The target is an aldolase from Alphaproteobacteria, possibly a single domain of it: MACKNILHTKKDVMNEVCSFLLRKGDFRREDEASLSSFLKSVNPQRIETAHDSDGWHVLVFYEDMRHKEESAQIEMAIGAALDVWRVRRAEACGKDKLEILPDSLLSDIVHYAPTTGVELPVVAANSNCEPVGDEDGEDIVRVVRQTLEAMPQD

The starting design is a 77-residue minibinder: MDVISEEDRDLSEKVRRYRRFRLTRIAYLLIQQAVAEGASEEEVEDMMERVAEENGGDPSLLVLLIILVRHILPRRQ

The predicted pose of the binder on its target:
């Protein structure tokens, strides 16, 4: 079984998204000023726009450097827990851990942190990897959820 | 009421920010895949409601997901 995600190496990953509406009429200038101010306060990576009867919808994908270091700590914890799981699973199956969970799929699972059965197949498809079996998928989701829940919370 | 140290409170804040941030990433992928498979706007909204319920039933999450649907679906038509 092989992971087919050749284009994956260019993941300068969007980490946050914010939405703006540039309304028609009297509020357009104020809305534009708000968007401009926001764009100056972050590191924008991608901007998508769409027009409808309400005006221009603007979706800004951006990076907030304060959140990046904090996310790395959490991602490291998820990655470590999944590595422990795939090693144990590999030993039980008599396989290599990369046959259980390739590194590229592990990286995407860490990045997207799926916590439900609906989310994990979408992540696997995005990675161009073979679908994960139902039992392994349930285990992976459980590991991610348990890791997040074990970290300190408000 | 939990008695939590300042450091424990800060780490929980980190987890909360990450979970909110993660849901945005996942919602974006879910919407893109559903649109590629031909799902209607109503079908995408039903899916997003299920995702919100599985992650704590937060109404503000639903509003965010609807904004993402509005921006992605018109672009993909």
């Amino acid at each position: 079984m092989a992971c087919k995600n050749i284009l994956h190496t260019k993941k300068d990953v969007m980490n946050e998204v914010c939405s703006f509406l540039l309304r028609k009429g009297d509020f357009r200038r104020e809305d534009e000023a708000s968007l401009s101010s926001f764009l100056k306060s972050v590191n924008p990576q991608r901007i998508e726009t769409a027009h409808d009867s309400d005006g221009w919808h603007v979706l800004v994908f951006y990076e907030d450097m304060r959140h990046k270091e904090e996310s790395a700590q959490i991602e490291m914890a998820i990655g470590a827990a999944l590595d422990v799981w795939r090693v144990r699973r590999a030993e039980a199956c008599g396989k290599d851990k990369l046959e259980i969970l390739p590194d590229s799929l592990l990286s995407d699972i860490v990045h997207y942190a799926p916590t439900t059965g609906v989310e994990l197949p979408v992540v696997a498809a995005n990675s161009n990897c073979e679908p994960v079996g139902d039992e392994d998928g349930e285990d992976i989701v459980r590991v991610v959820r348990q890791t997040l829940e074990a970290m300190p919370q408000d | 009421m939990d008695v939590i140290s300042e450091e424990d409170r800060d780490l929980s804040e980190k987890v909360r920010r990450y979970r909110r941030f993660r849901l945005t990433r996942i919602a974006y992928l879910l919407i893109q895949q559903a649109v590629a498979e031909g799902a209607s706007e109503e079908e995408v909204e039903d899916m997003m409601e299920r995702v919100a319920e599985e992650n704590g039933g937060d109404p503000s999450l639903l509003v965010l997901l609807i904004i993402l649907v509005r921006h992605i679906l018109p672009r993909r038509q």

Binder helix 1 lies across a site formed by the target's helical H67–E75 stretch, its H111–N126 segment and the residues around M151. Binder helix 3 meets the target's strands at V17 and L59. All structures and effects described here are computed predictions, and none has been confirmed by experiment.

Round 1. When L11M/R22Q/I67K/R75L is modeled, the complex is about as stable as before, so the start remains the running best. In helix 1, Q22 gives up arginine's salt bridge to target E119, while M11 gains target P152 and binder Q33 bonds to the backbone of target V122. These effects may offset each other. Binder K67 and L75 make no lasting contact.

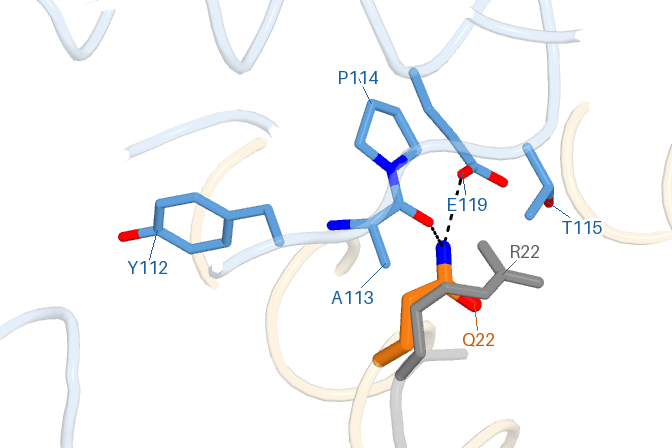
R22Q beside target Y112, A113 and E119, with the old side chain gray, the new one orange and target residues blue. Throughout, dashed lines are the polar contacts of just the one model drawn; the text goes by what most predictions agree on, which may be fewer bonds.

Round 2. Status of K14R/E54D: predicted affinity is about level with the running best, and neither change is kept. Arginine in helix 1 rests against target E70 as lysine did, preserving the charge. D54, in binder helix 2, only grazes target T116.

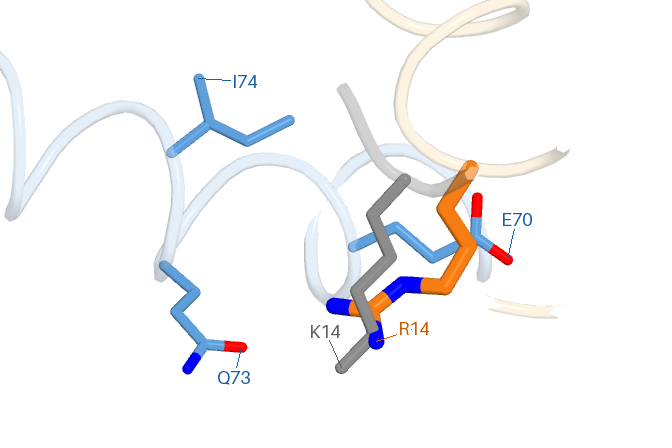
K14R beside target E70, Q73 and I74.

Round 3. The predicted grip of the R19Y/I67T variant tightens, making it the running best. R19 in helix 1 had no stable partner, whereas tyrosine lies against target L148. That ring-to-leucine contact is the likelier source of the gain, since T67 in helix 3 only brushes target S19 and L59, but the changes are not tested separately.

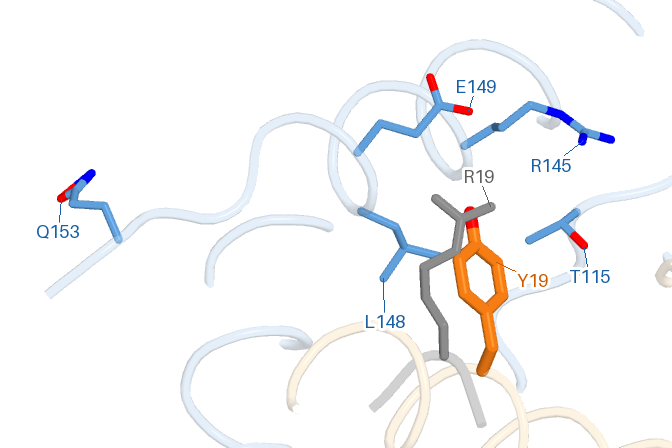
R19Y beside target T115, R145, L148 and E149.

Round 4. Here's what R17L/L23R does to this binder: it sharply lowers predicted affinity. Leucine cannot replace R17's salt bridge to target E70 or its hydrogen bond to target H67. L23, also in helix 1, was only marginally in contact with target E119. The variant cannot be placed reliably, so blaming the lost polar contacts is an inference.

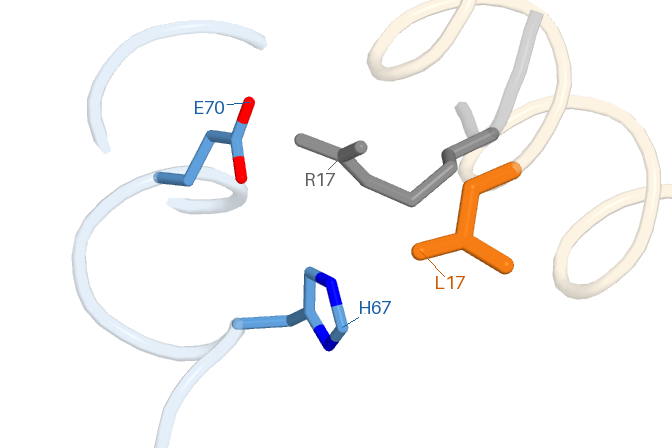
R17L beside target H67 and E70.

Round 5. When R25E/L29F is modeled, the complex is greatly destabilized and its arrangement becomes uncertain. Binder R25 paired with target E75 and bonded to the backbone of target H111, so glutamate would bring like charges together. Phenylalanine may also crowd the space that binder L29 filled among target Y112, V122 and N126.

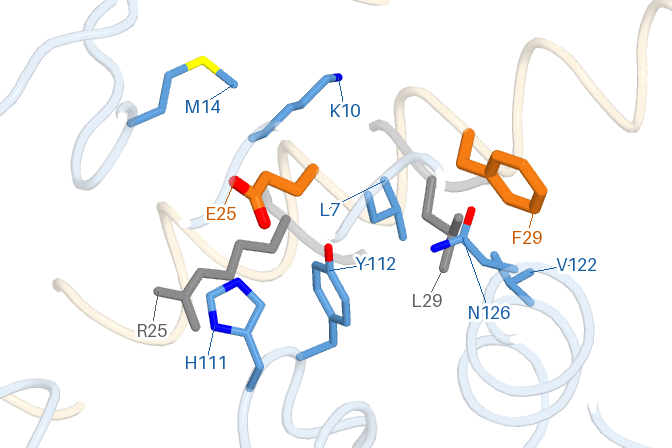
R25E/L29F beside target H111, Y112, V122 and N126.

Round 6. Status of F21Y/R22E/H71L/I72V: predicted affinity falls far below the running best, with no dependable binding mode. R22E reverses the charge facing target E119. In helix 3, H71L removes hydrogen bonds to the backbone of target E48 and H57. Either could hurt, as could a hydroxyl added to binder F21 beside target N15 and E16. Binder I72 had no regular partner.

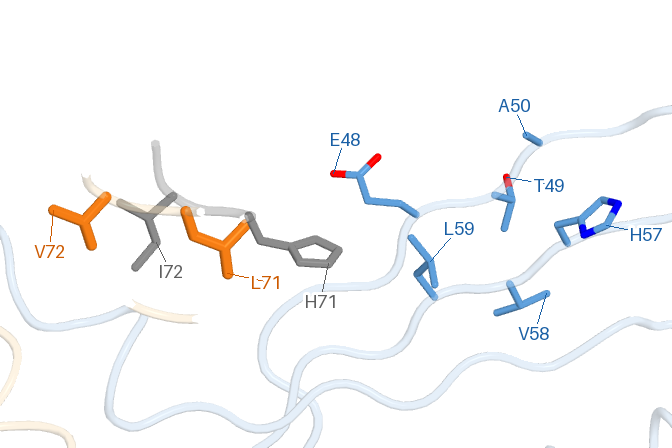
H71L/I72V beside target E48, H57 and L59.

Round 7. The modeled grip of the F21L/L29Y/E54D/T67L variant loosens, and its placement is unclear. The binder loses a ring beside target N15 and E16 and gains a bulky one near target Y112 and V122, either of which could spoil the fit. E54D shortens a side chain touching target V118, though it was tolerated in round 2, and T67L alters a fringe contact.

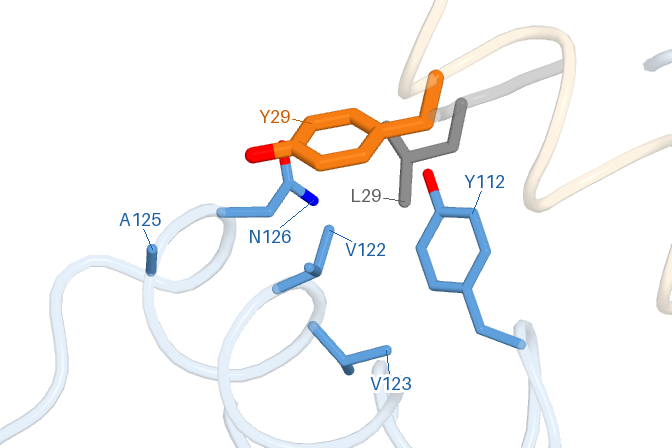
L29Y beside target Y112, V122 and N126.

Round 8. Here's what F21Y/I26R/Q33H/E54R does: it lowers predicted affinity steeply and leaves no trustworthy pose. I26R puts a long, charged side chain where helix 1 fitted against target Y112 and E119, and the nearby acid may not compensate for disturbed packing. The other changes alter contacts with target N15, E16, V122 and V118, so the cause stays open.

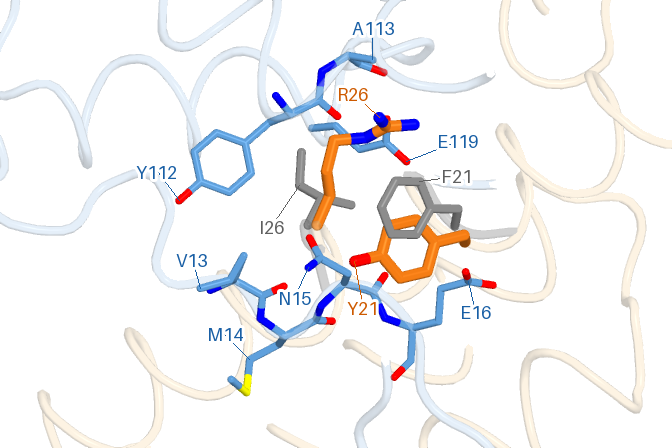
I26R/F21Y, with the variant laid onto the earlier design's pose, beside target N15, E16, Y112 and E119.

Round 9. When R17K/Y18W is modeled, the complex is strongly destabilized, and no clear pose emerges. Both helix 1 changes look conservative. However, lysine may not bridge target H67 and E70 as arginine's broad tip did, and tryptophan may be too large for the pocket lined by target S71, I74, A113 and L148.

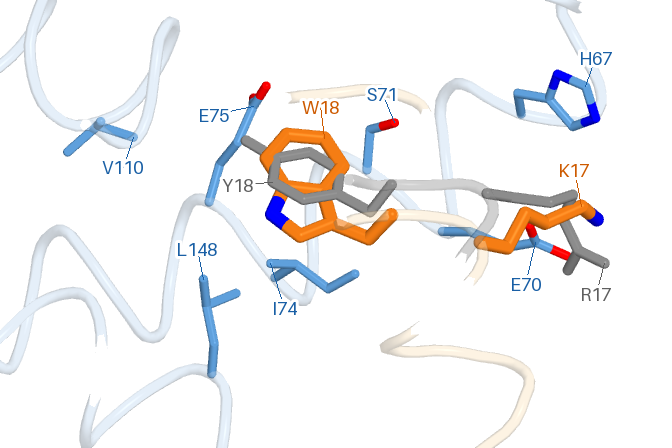
Y18W/R17K beside target H67, E70, S71, I74 and L148.

Round 10. Status of E54Q/I72L: predicted affinity is roughly retained, and the running best stands. Binder position 54 loses its charge and its contact with target V118 at no evident cost. Binder position 72 has no consistent contact with either side chain.

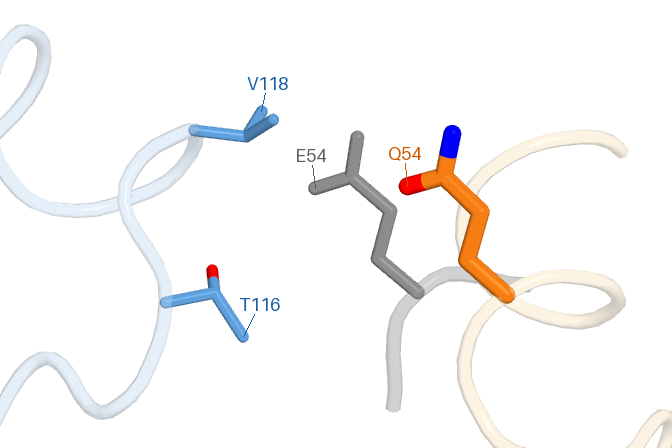
E54Q with target T116 and V118.

Round 11. The predicted grip of the L68F/I72V variant loosens. L68 in helix 3 sat against target strand residues L59 and F61, where a rigid ring may fit less well than leucine. The variant's pose is unreliable, and I72V could also contribute despite lying outside the contacts.

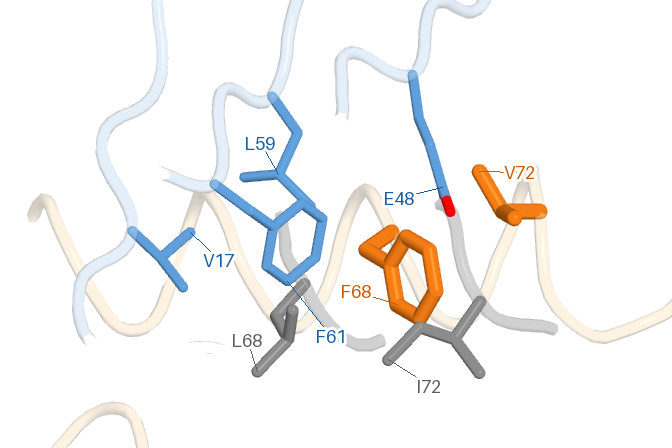
L68F/I72V, with the variant laid onto the earlier design's pose, beside target V17, L59 and F61.

Round 12. Here's what Y19H/R25Y does to this binder: it greatly lowers predicted affinity. Histidine offers target L148 a smaller, more polar ring, and tyrosine cannot reproduce arginine's salt bridge to target E75. Both are plausible causes, but there is no settled pose to check them against.

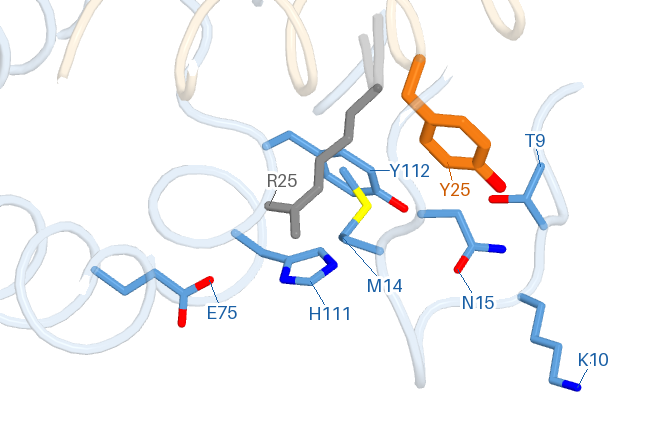
R25Y beside target M14, E75, H111 and Y112.

Round 13. When E54L/N55K is modeled, the complex is stabilized, and this becomes the running best. Both helix 2 positions actually lose contacts: L54 leaves target V118, and K55 drops a hydrogen bond to target E119 and merely skims target V17. The binder shifts, bringing helix 3 residue L62 onto target E119, and its neighbors V63 and I66 onto target V118. The benefit probably comes from this repositioning.

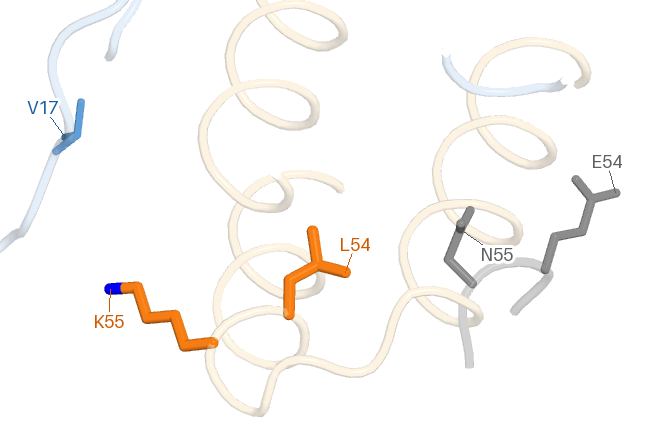
N55K/E54L, with the old binder laid onto the new pose, near target V17.

Round 14. Status of L11Y/K14F/Y19Q/R22Q: predicted affinity is diminished versus the running best. The new helix 1 rings reach target M151, P152 and I74, but a hydrogen bond to target Q73 and most of the contact with target L148 disappear. In the shifted pose, binder positions 22 and 25 also lose their salt bridges to target E119 and E75. The losses seem to outweigh the added packing.

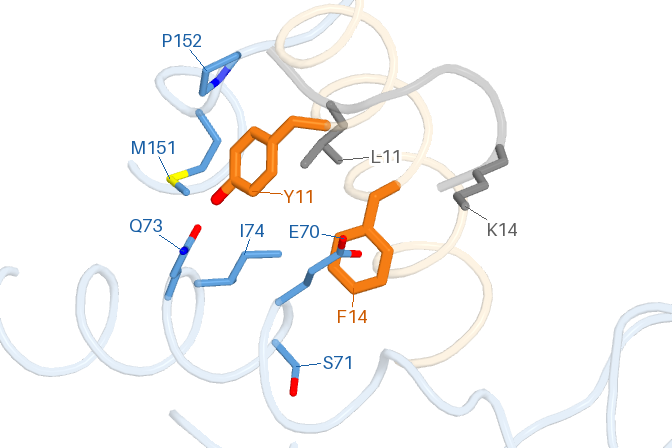
K14F/L11Y, with the old binder laid onto the new pose, beside target E70, I74, M151 and P152.

Round 15. The computed grip of the Y18F/K55R variant loosens. Binder F18 forfeits tyrosine's hydrogen bond to the backbone of target V110 but reaches target I78. Binder R55 gains bonds to target T115 and E119, while the pose moves and binder V63 leaves target V118. These mixed contacts do not clearly explain the decline.

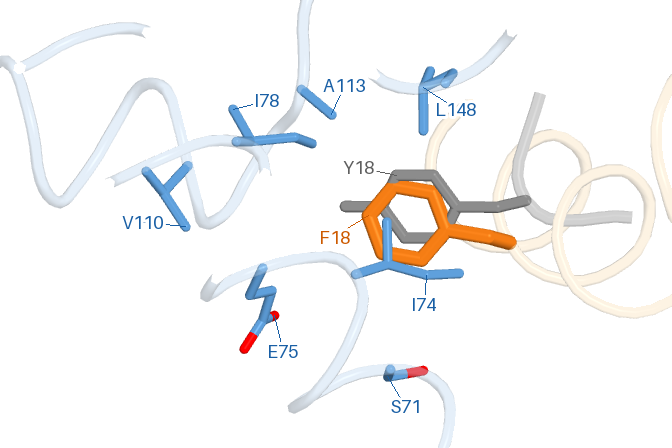
Y18F among target I74, I78, V110, A113 and L148.

Round 16. Here's what I4M/V15L/Y18F/L64I does: it raises predicted affinity by a wide margin, and all four changes enter the running best. The longer L15 settles against target I74 and M151, which valine scarcely reached, and F18 again meets target I78. With a shift in pose, binder D8, L11 and S12 gain contacts with target P152, Q73 and D154, respectively. Binder M4, in the opening loop, and I64, in helix 3, make little or no contact. Because Y18F also appears in the weaker round 15 variant, V15L is an attractive explanation, though it is never isolated.

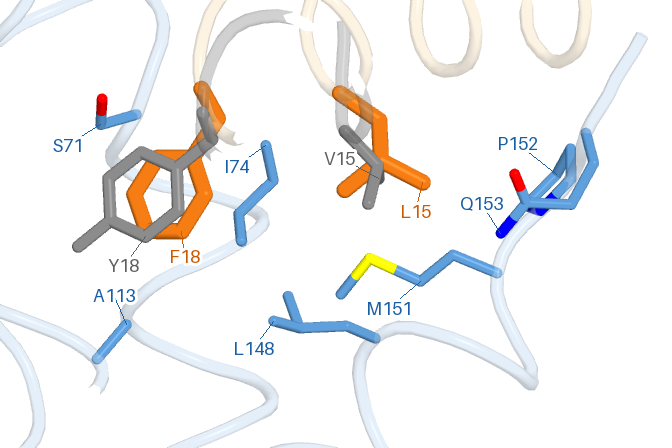
Y18F/V15L among target I74, A113, L148 and M151.

Round 17. When R22K/R25K/I26S/L29R is modeled, the complex is severely destabilized and has no convincing pose. The lysines keep their charge but may miss the arginines' hydrogen bonds to target H111, A113 and T115. Binder S26 and R29 replace hydrophobic side chains that covered target Y112 and V122, probably weakening that patch too.

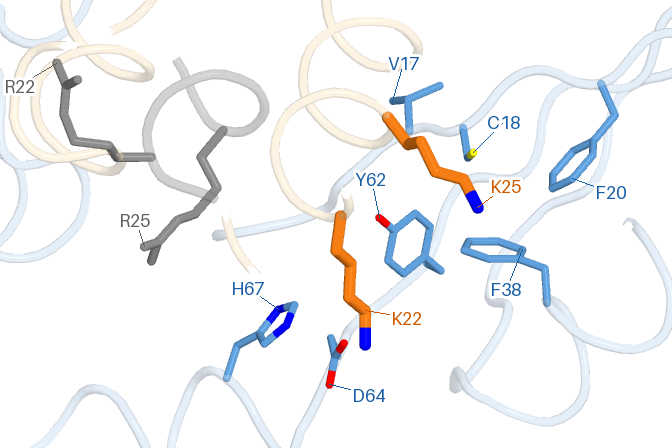
R22K/R25K, with the variant laid onto the earlier design's pose, shown with target V17, F20, D64 and H67.

Round 18. Status of I26V/L30M: predicted affinity drops far below the running best. The shorter V26 keeps target Y112 and E119 but loses target V122, which M30 still touches. The pose shifts, and binder D8, L11 and F21 lose contacts farther along helix 1. A small change of shape here may unseat much of the helix.

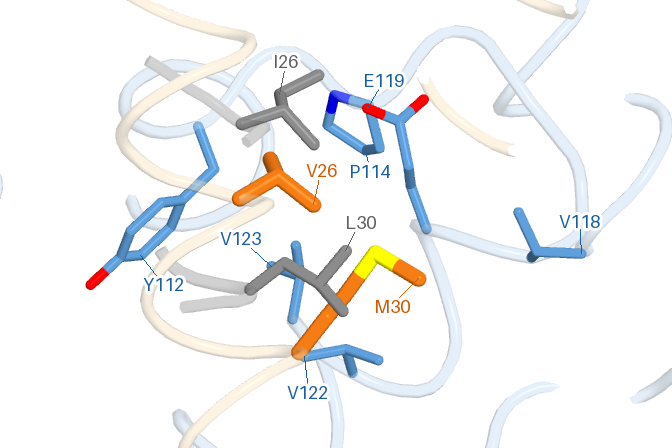
I26V/L30M beside target Y112, E119 and V122.

The best design overall comes from round 16. It carries I4M/V15L/Y18F/R19Y/E54L/N55K/L64I/I67T and is predicted to bind far better than the start: MDVMSEEDRDLSEKLRRFYRFRLTRIAYLLIQQAVAEGASEEEVEDMMERVAELKGGDPSLLVILITLVRHILPRRQ

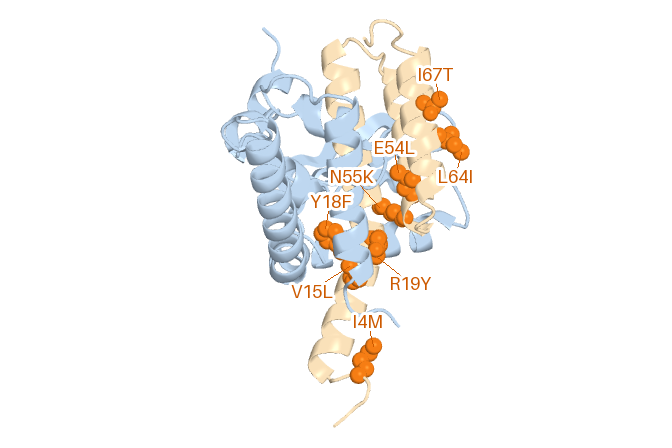
The whole final complex, with the target pale blue, the binder pale orange and side chains that differ from the start as orange spheres.

The predictions favor a binder whose first helix carries the interface with closely fitted hydrophobic side chains. Binder L15, F18 and Y19 cover the target's I74, I78, L148 and M151 surface, while binder I26, L29 and L30 fit around target Y112 and V122. Helix 3 adds L62 and I66 near target V118 and E119. For polar contacts, the predictions favor keeping arginine at binder position 17 facing target E70, at 25 facing the H111 backbone, and at 22 facing E119, although glutamine at 22 is tolerated in one combination. Binder position 54 accepts several side chains.

The changes to avoid are acids at binder positions 22 and 25, tryptophan at 18, aromatic or charged residues at 29, and smaller or polar ones at 26. Each appears only alongside other changes, so these cautions are inferred from combinations predicted to bind less well.